The target is the ascorbate-specific PTS system EIIA component from Helcococcus.

Target sequence: MDITKIIKKENISIIDKKLNWKEAIRLAASPLVEQGYVEKRYPEEIIKNTLEFGPYYILVEDVAFLHVRPEQGVISDQIGILLNKIPVSFSKGDKSKDVKLFITFAAECSENHLEIMQLLAEILGDEDKIKSLLDSVDENEIYNLITNF

Starting antibody Fv, numbered sequentially along each chain: VH: EVQLQESGPSLVKPSQTLSLTCSVTGDSDSYEAWSWIRKFPGNKLEYMGYITSDGSTSYHPSLKSRISITRDTSKNQHYLQLSSVTTEDTATYYCANIADDYWGEGTLVTVSA VL: DIVLTQSPATLSVTPGDSVSLSCRASQSILRALHWYQQKSHESPRLLIKYAKTLESGIPSRFSGSGSGTDFTLSINSVETEDFGMYFCQQNLLIKFTFGGGTKLEIK

Computed backbone of the complex, before any changes:
């Protein structure tokens, strides 16, 4: 899969806002909702999954890989990225669940889901690249870091 | 701290509806979804589904035609109904809050003619 | 669907032995693999989350390792209280799945 076909610079944002975890999920997903890659209910499906299973998408400190099953509001493949310079708390009293970087991905079928997950596994295995992403001050820098795997 | 307790009949006849209650006590502010899990003879665990505080449900696809999870927030109770049961539905049934790892003690339901 | 295959099905040991339990996923689940313990007549209890993070109150003789498809639960110097069932569990594709379990029993 060519990642440059499922990520756009316009869907990358850097902010500096204090948010609760529900607000952060809605904001991170909003470009994908607005552009029609996912249905309006998509961020609410992430929130419901979180209430059931906890923050299943926080696999590395500072990073959340927001996603749902294809039937939970996915229309077509896309990735959105939100970097918040103010960490968002997902668990009271557990700072290992604080998140700054939100990578939202929509996969329209299981095959595409697997390919996107494999790309994310490469990101998870590269601590230097994660640090560079977290330290970014420019959306183009984030785009180049993600597309140069 | 949260405690969960399952209750209901221990014996159900084939083709009937299995009905169980989960009673929740303790602090519920951080627990907005409740799950049902069952353990078959032979130690296989199966996730059945959940209900959230707003009444939204999600069910395992293999059970979707037979399962219903409902709640009564005024009683802090959740209900499992599984219709058209067979002997293959014999299992120990648990209610749980997966996010914070709270489980009930489980209740054995035997489906037998 | 992601299938979790646990091996061995049964592991017979003497207290004091060190053991390793295996869980293999049918496709990569990154680090989204959790370990539960269930003793006779008890509910499941979470031991390890995200492959290697011990849950609060779990003894340090338990440890987890692995990522991708191959995961291991290790018990260093098994104690009599450790006998029972061990299940791996994943929810990466939001399809909550348990492995078939490993029974740890006294030799």

Every structure and binding outcome here is a computed prediction, not a measurement.

In the starting design, our first reference, heavy-chain Ser35 grazes target Glu52 and light-chain Leu93 rests against target His113. Would heavy-chain Ser35→Asn/light-chain Leu93→Lys be expected to mature affinity?

Result: No, predicted affinity erodes sharply. No reliable pose emerges, and neither replacement can be blamed individually.

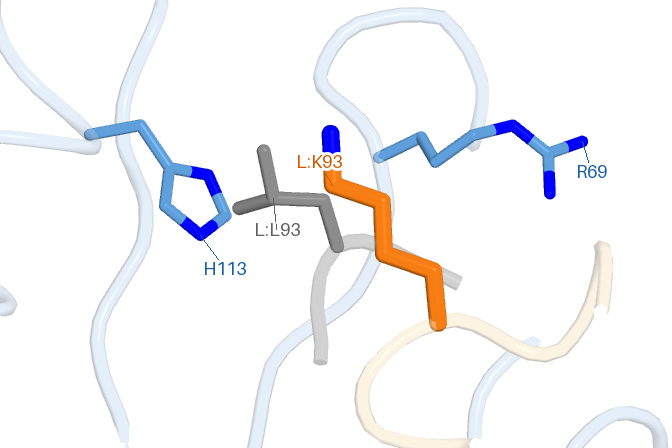
Light-chain Leu93→Lys is overlaid on the reference pose, with the old side chain gray, the new one orange, and target Arg69 and His113 blue. The close-ups each come from a single predicted structure, whose polar contacts are dashed; only those that persist from model to model count as bonds in the text.

In CDR-H2, heavy-chain Ser56 has no consistent partner, and Ser58 only brushes target Arg69. Is the Ser56→Asp/Ser58→Asp candidate predicted to be the better binder?

Result: Yes, predicted far better, and it becomes the reference. Asp56 forms a salt bridge with target Lys48, and Asp58 with target Arg69. Complementing these positive charges probably explains the gain, though each replacement's share is unknown.

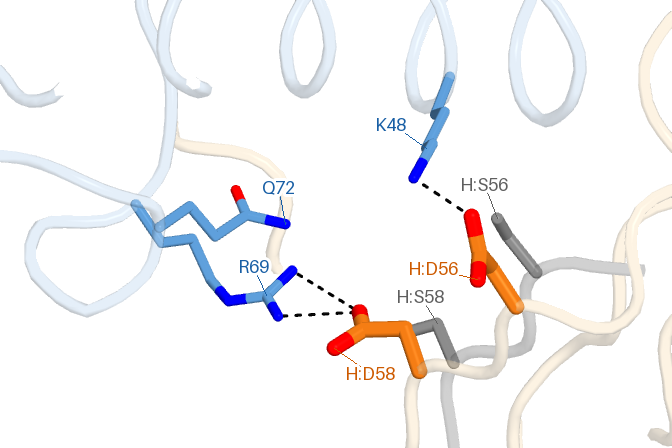
Heavy-chain Ser56→Asp/Ser58→Asp is shown with target Lys48, Arg69 and Gln72.

Light-chain Ile94, in CDR-L3, nestles against target Asn49, Phe53 and Tyr56. What does Ile94→Tyr do to the modelled interaction?

Result: It loosens it greatly. Tyr94 merely skims target Arg69, and light-chain Gln27 loses target Leu114. The ring may be too bulky for the space isoleucine fills.

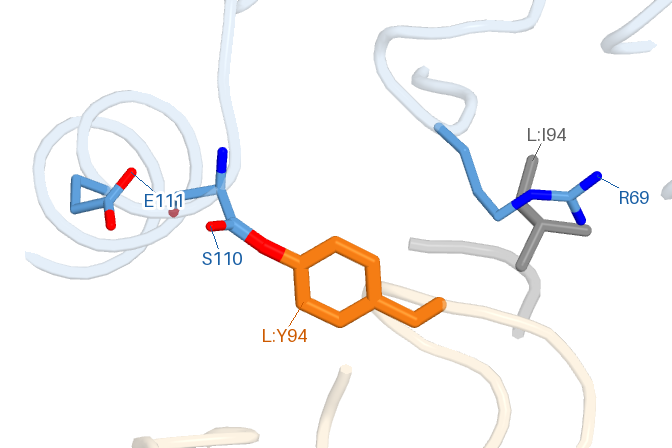
Light-chain Ile94→Tyr is shown in the candidate's pose, with target Arg69, Ser110 and Glu111.

Heavy-chain Asp58 pairs with target Arg69. Would Asp58→Glu count as a step up in predicted affinity?

Result: No, predicted affinity falls. Glu58 finds no lasting partner, and the bridge from heavy-chain Asp56 to target Lys48 also disappears. Since the charge is unchanged, side-chain length seems to matter.

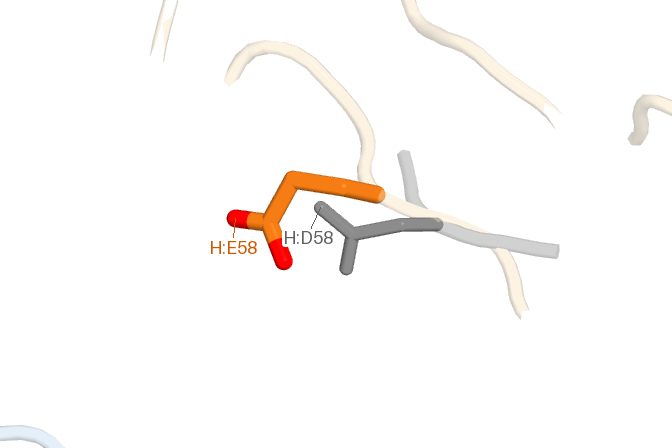
Heavy-chain Asp58→Glu is shown in the candidate's pose.

The reference still holds light-chain Ile94 against target Asn49, Phe53 and Tyr56. Is Ile94→Glu predicted to bind better?

Result: No, predicted far worse, with no dependable pose. Burying a carboxylate beside aromatic rings would plausibly cost more than it returns.

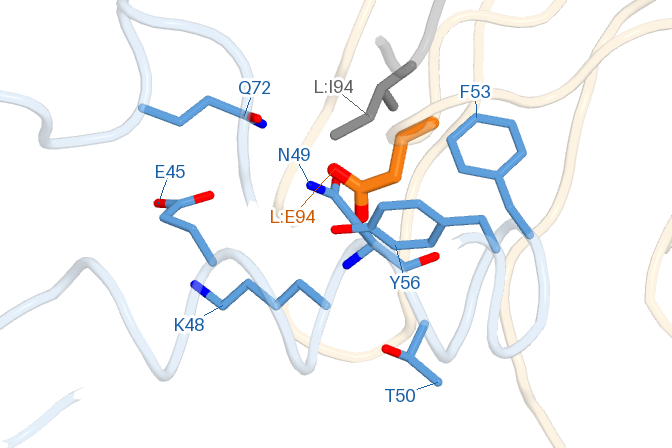
Light-chain Ile94→Glu is overlaid on the reference pose, near target Asn49, Phe53 and Tyr56.

Heavy-chain Ala33, in CDR-H1, touches target Glu52, while light-chain Ser28, in CDR-L1, hydrogen-bonds through its backbone to target Gln118. How does heavy-chain Ala33→Pro/light-chain Ser28→Glu affect the interaction?

Result: The predicted interaction weakens markedly. Pro33 meets target Phe53 and Glu28 lies against target Gln118, but heavy-chain Asp58 loses its bridge to target Arg69. That loss may contribute, and either replacement could be responsible.

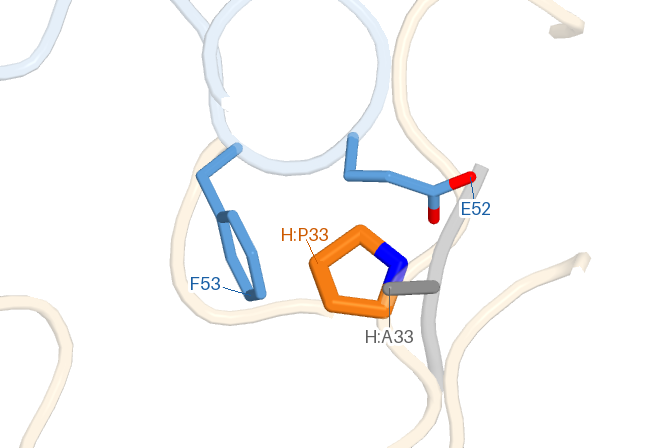
Heavy-chain Ala33→Pro is shown in the candidate's pose, with target Glu52 and Phe53.

Light-chain Arg31, in CDR-L1, makes only glancing contact with target Leu59, Val60 and Glu61. Would Arg31→His be expected to mature affinity?

Result: No, computed affinity erodes. His31 contacts target Leu59 and hydrogen-bonds to its backbone. However, among other shifts, light-chain Leu30 loses that leucine and heavy-chain Asp56 loses its bridge to target Lys48. These losses may outweigh the new contacts.

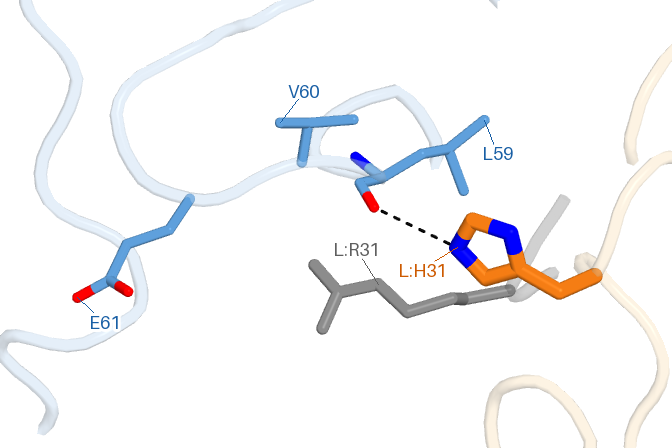
Light-chain Arg31→His is shown with target Leu59, Val60 and Glu61.

Is light-chain Ile94→Thr, which puts a smaller branched residue where isoleucine meets target Asn49, Phe53 and Tyr56, predicted to bind better?

Result: No, predicted far worse. Thr94 scarcely reaches target Arg69, and although the heavy chain gains some packing, its Asp56 bridge to target Lys48 breaks. Branching apparently cannot substitute for nonpolar surface.

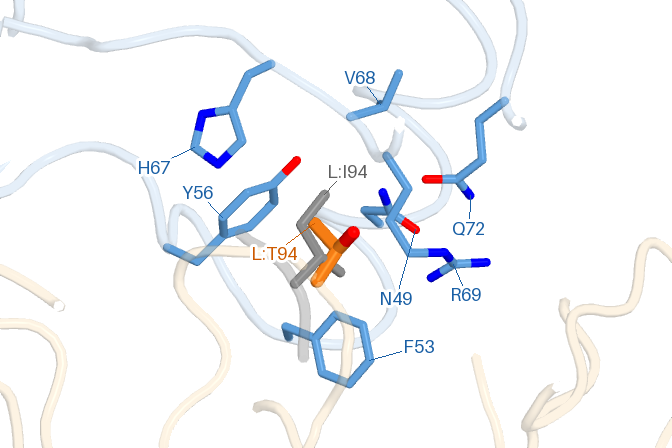
Light-chain Ile94→Thr is shown with target Asn49, Phe53, Tyr56 and Arg69.

Light-chain Tyr50, in CDR-L2, leans on target Leu59. What does Tyr50→Ser do to the interaction?

Result: Nothing notable; the predicted interaction holds, and the reference keeps tyrosine. Ser50 only brushes target Lys97, suggesting that the ring's contact contributes little.

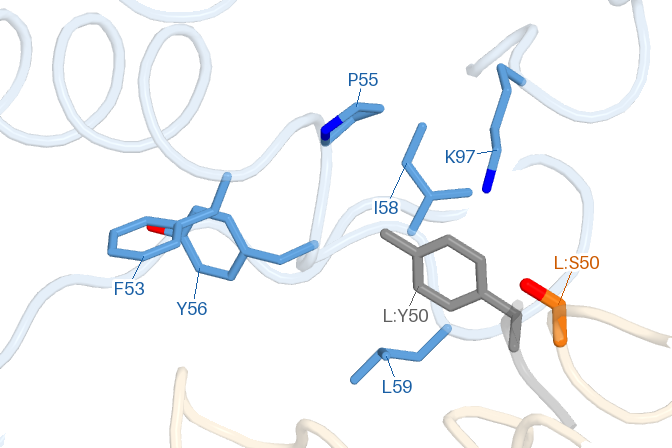
Light-chain Tyr50→Ser is shown with target Ile58, Leu59 and Lys97.

Would light-chain Ile94→Pro, at the contact with target Asn49, Phe53 and Tyr56, raise predicted affinity?

Result: No, it lowers it. Pro94 retains target Phe53 and makes a backbone hydrogen bond to target Arg69. Preserving some nonpolar packing may explain why proline costs less than tyrosine, glutamate or threonine.

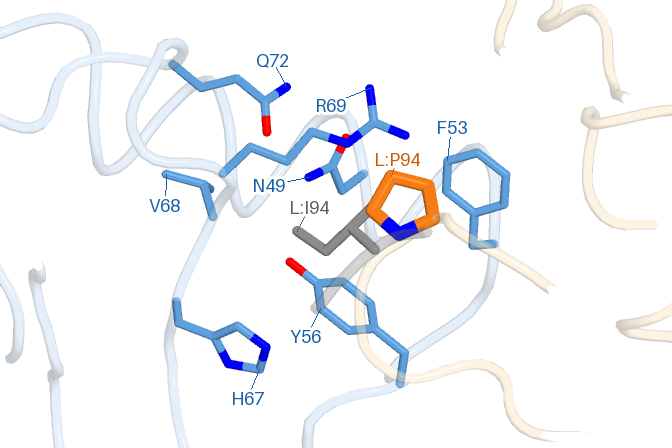
Light-chain Ile94→Pro is shown with target Asn49, Phe53, Tyr56 and Arg69.

Heavy-chain Ala33 sits against target Glu52. Is the Ala33→Arg candidate predicted to be the stronger binder?

Result: No, predicted far weaker. Arg33 touches target Glu52 and Phe53 but forms no salt bridge. The contacts do not explain the drop, though the position may need a small residue.

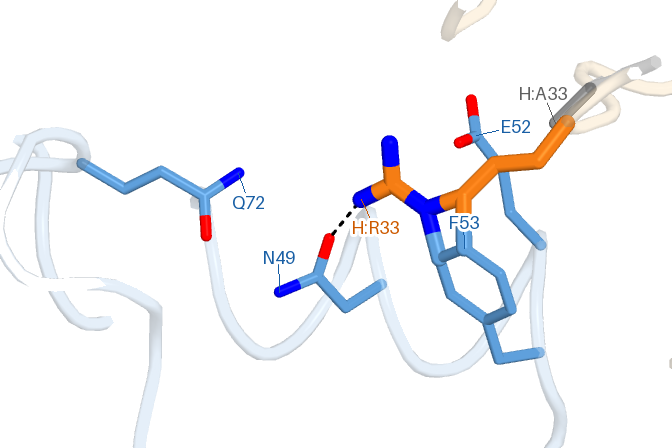
Heavy-chain Ala33→Arg is shown in the candidate's pose, with target Glu52 and Phe53.

Light-chain Leu30 covers target Leu59, Met117 and Ala121, while light-chain Leu93 meets target His113 and Leu114. What does Leu30→Asn/Leu93→Trp do to the interaction?

Result: It greatly loosens the modelled interaction, leaving no trustworthy pose. Added polarity at 30 or added bulk at 93 could disrupt this largely hydrophobic contact, but the two cannot be separated.

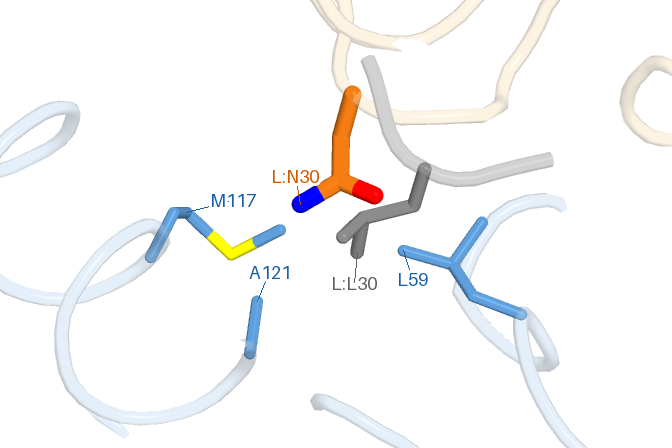
Light-chain Leu30→Asn is shown with target Leu59, Met117 and Ala121.

Heavy-chain Ala99, in CDR-H3, contacts target Phe53. Would Ala99→Pro be expected to mature affinity?

Result: Yes, predicted affinity improves, and this candidate becomes the reference. Pro99 keeps the same partner, while heavy-chain Tyr31 gains target Glu52 and heavy-chain Asp54 gains target Lys48. Heavy-chain Asp56 switches its bridge from target Lys48 to Arg69, taking over from heavy-chain Asp58. Proline may stiffen the loop in a shape that favors this arrangement.

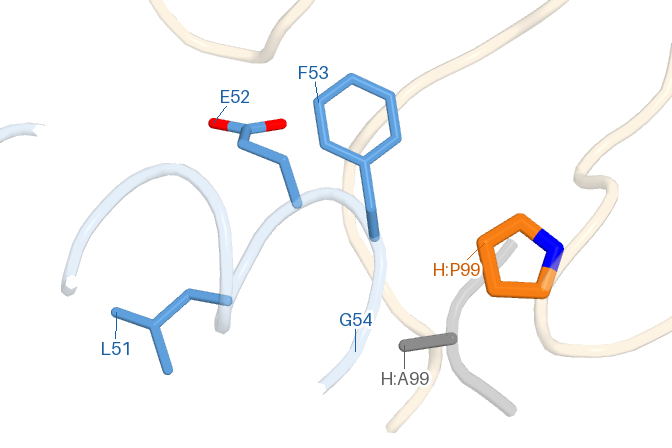
Heavy-chain Ala99→Pro is shown with target Leu51, Glu52, Phe53 and Gly54.

Heavy-chain Tyr31, in CDR-H1, now lies along target Glu52, Phe53 and Gly54. Is Tyr31→Phe predicted to bind better?

Result: No, predicted worse. Phe31 has no stable contact, the pose shifts, and heavy-chain Glu32 loses its backbone hydrogen bonds with target Leu51 and Glu52, though other bonds form. The hydroxyl may help maintain the reference pose.

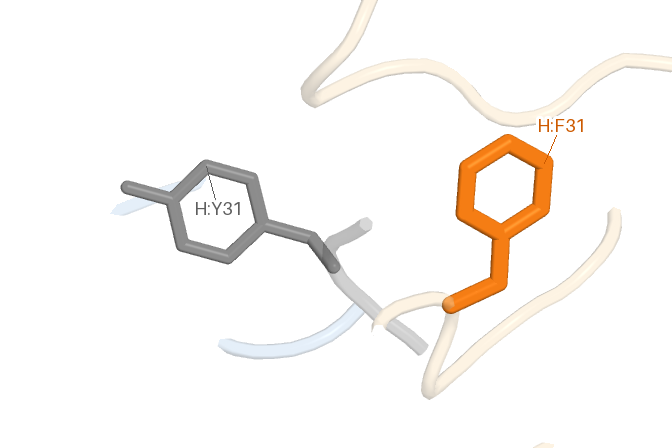
Heavy-chain Tyr31→Phe is shown in the candidate's pose.

Light-chain Arg31 now hydrogen-bonds to the backbone of target Ile58 and touches target Leu59, close to the like charge of target Lys97. How does Arg31→Val affect the interaction?

Result: It loosens the predicted interaction. Val31 keeps the leucine contact but loses the hydrogen bond, and target Arg69 swaps heavy-chain Asp56 for Asp58. As histidine also falls short, arginine's long polar reach may be worth the nearby repulsion.

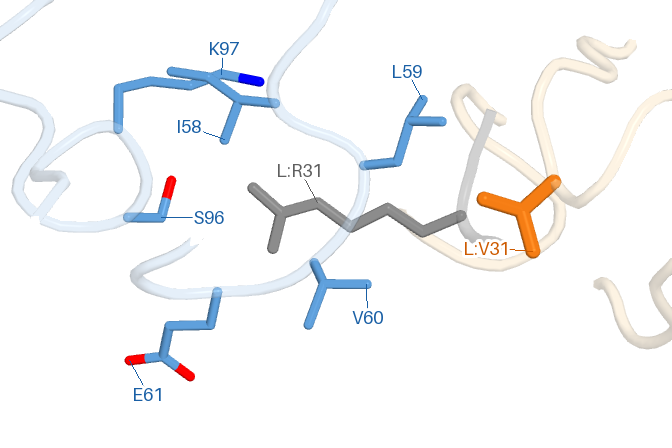
Light-chain Arg31→Val is shown with target Ile58, Leu59 and Lys97.

Light-chain Gln27, in CDR-L1, rests on target Leu114 and Gln118. Would Gln27→Ile be expected to raise affinity?

Result: Yes, predicted affinity rises, and the replacement joins the reference. Ile27 keeps both partners, although heavy-chain Glu32 loses its backbone bond with target Leu51. A nonpolar side chain probably suits target Leu114 better than an amide does.

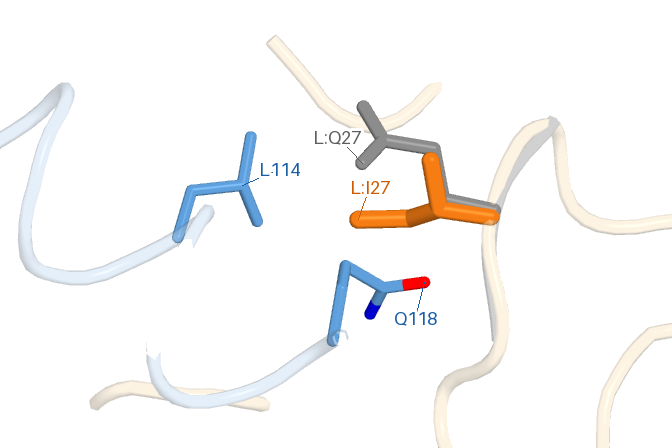
Light-chain Gln27→Ile is shown with target Leu114 and Gln118.

The best design overall combines heavy-chain Ser56→Asp/Ser58→Asp/Ala99→Pro with light-chain Gln27→Ile. It has a confidently modelled interface and is predicted to bind far better than the start.

Final sequence: VH: EVQLQESGPSLVKPSQTLSLTCSVTGDSDSYEAWSWIRKFPGNKLEYMGYITSDGDTDYHPSLKSRISITRDTSKNQHYLQLSSVTTEDTATYYCANIPDDYWGEGTLVTVSA VL: DIVLTQSPATLSVTPGDSVSLSCRASISILRALHWYQQKSHESPRLLIKYAKTLESGIPSRFSGSGSGTDFTLSINSVETEDFGMYFCQQNLLIKFTFGGGTKLEIK

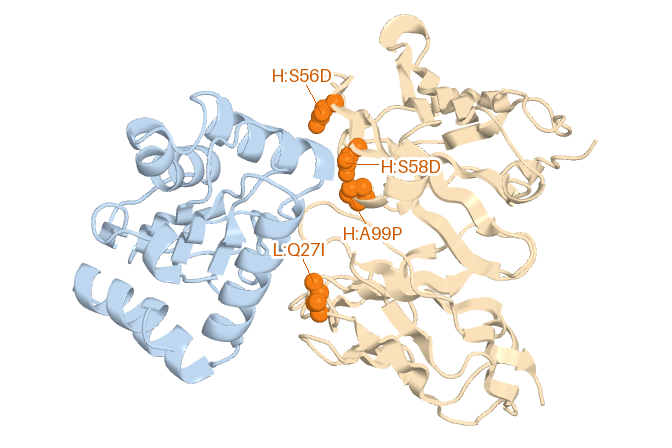
The final complex shows the target in pale blue and the binder in pale orange, with replaced side chains as orange spheres.

Against this target, the predictions favor an acidic CDR-H2 facing target Lys48 and Arg69. Aspartates at heavy-chain 56 and 58 help as a pair, and glutamate is a poorer fit at 58. In the final model, heavy-chain Asp54 bridges to target Lys48 and heavy-chain Asp56 to target Arg69.

They also favor closely fitted nonpolar side chains: light-chain Ile94 and heavy-chain Pro99 around target Phe53, and light-chain Ile27 on the target helix bearing Leu114. Light-chain Leu30 and Leu93 reach that helix too and seem worth keeping, although neither is tested alone. Light-chain 50 is more forgiving and tolerates serine.

The predictions argue against bulky, polar or charged residues at light-chain 94, and less strongly against proline there. They likewise disfavor arginine in place of the small heavy-chain Ala33, removing the hydroxyl of heavy-chain Tyr31, and shortening light-chain Arg31 to histidine or valine.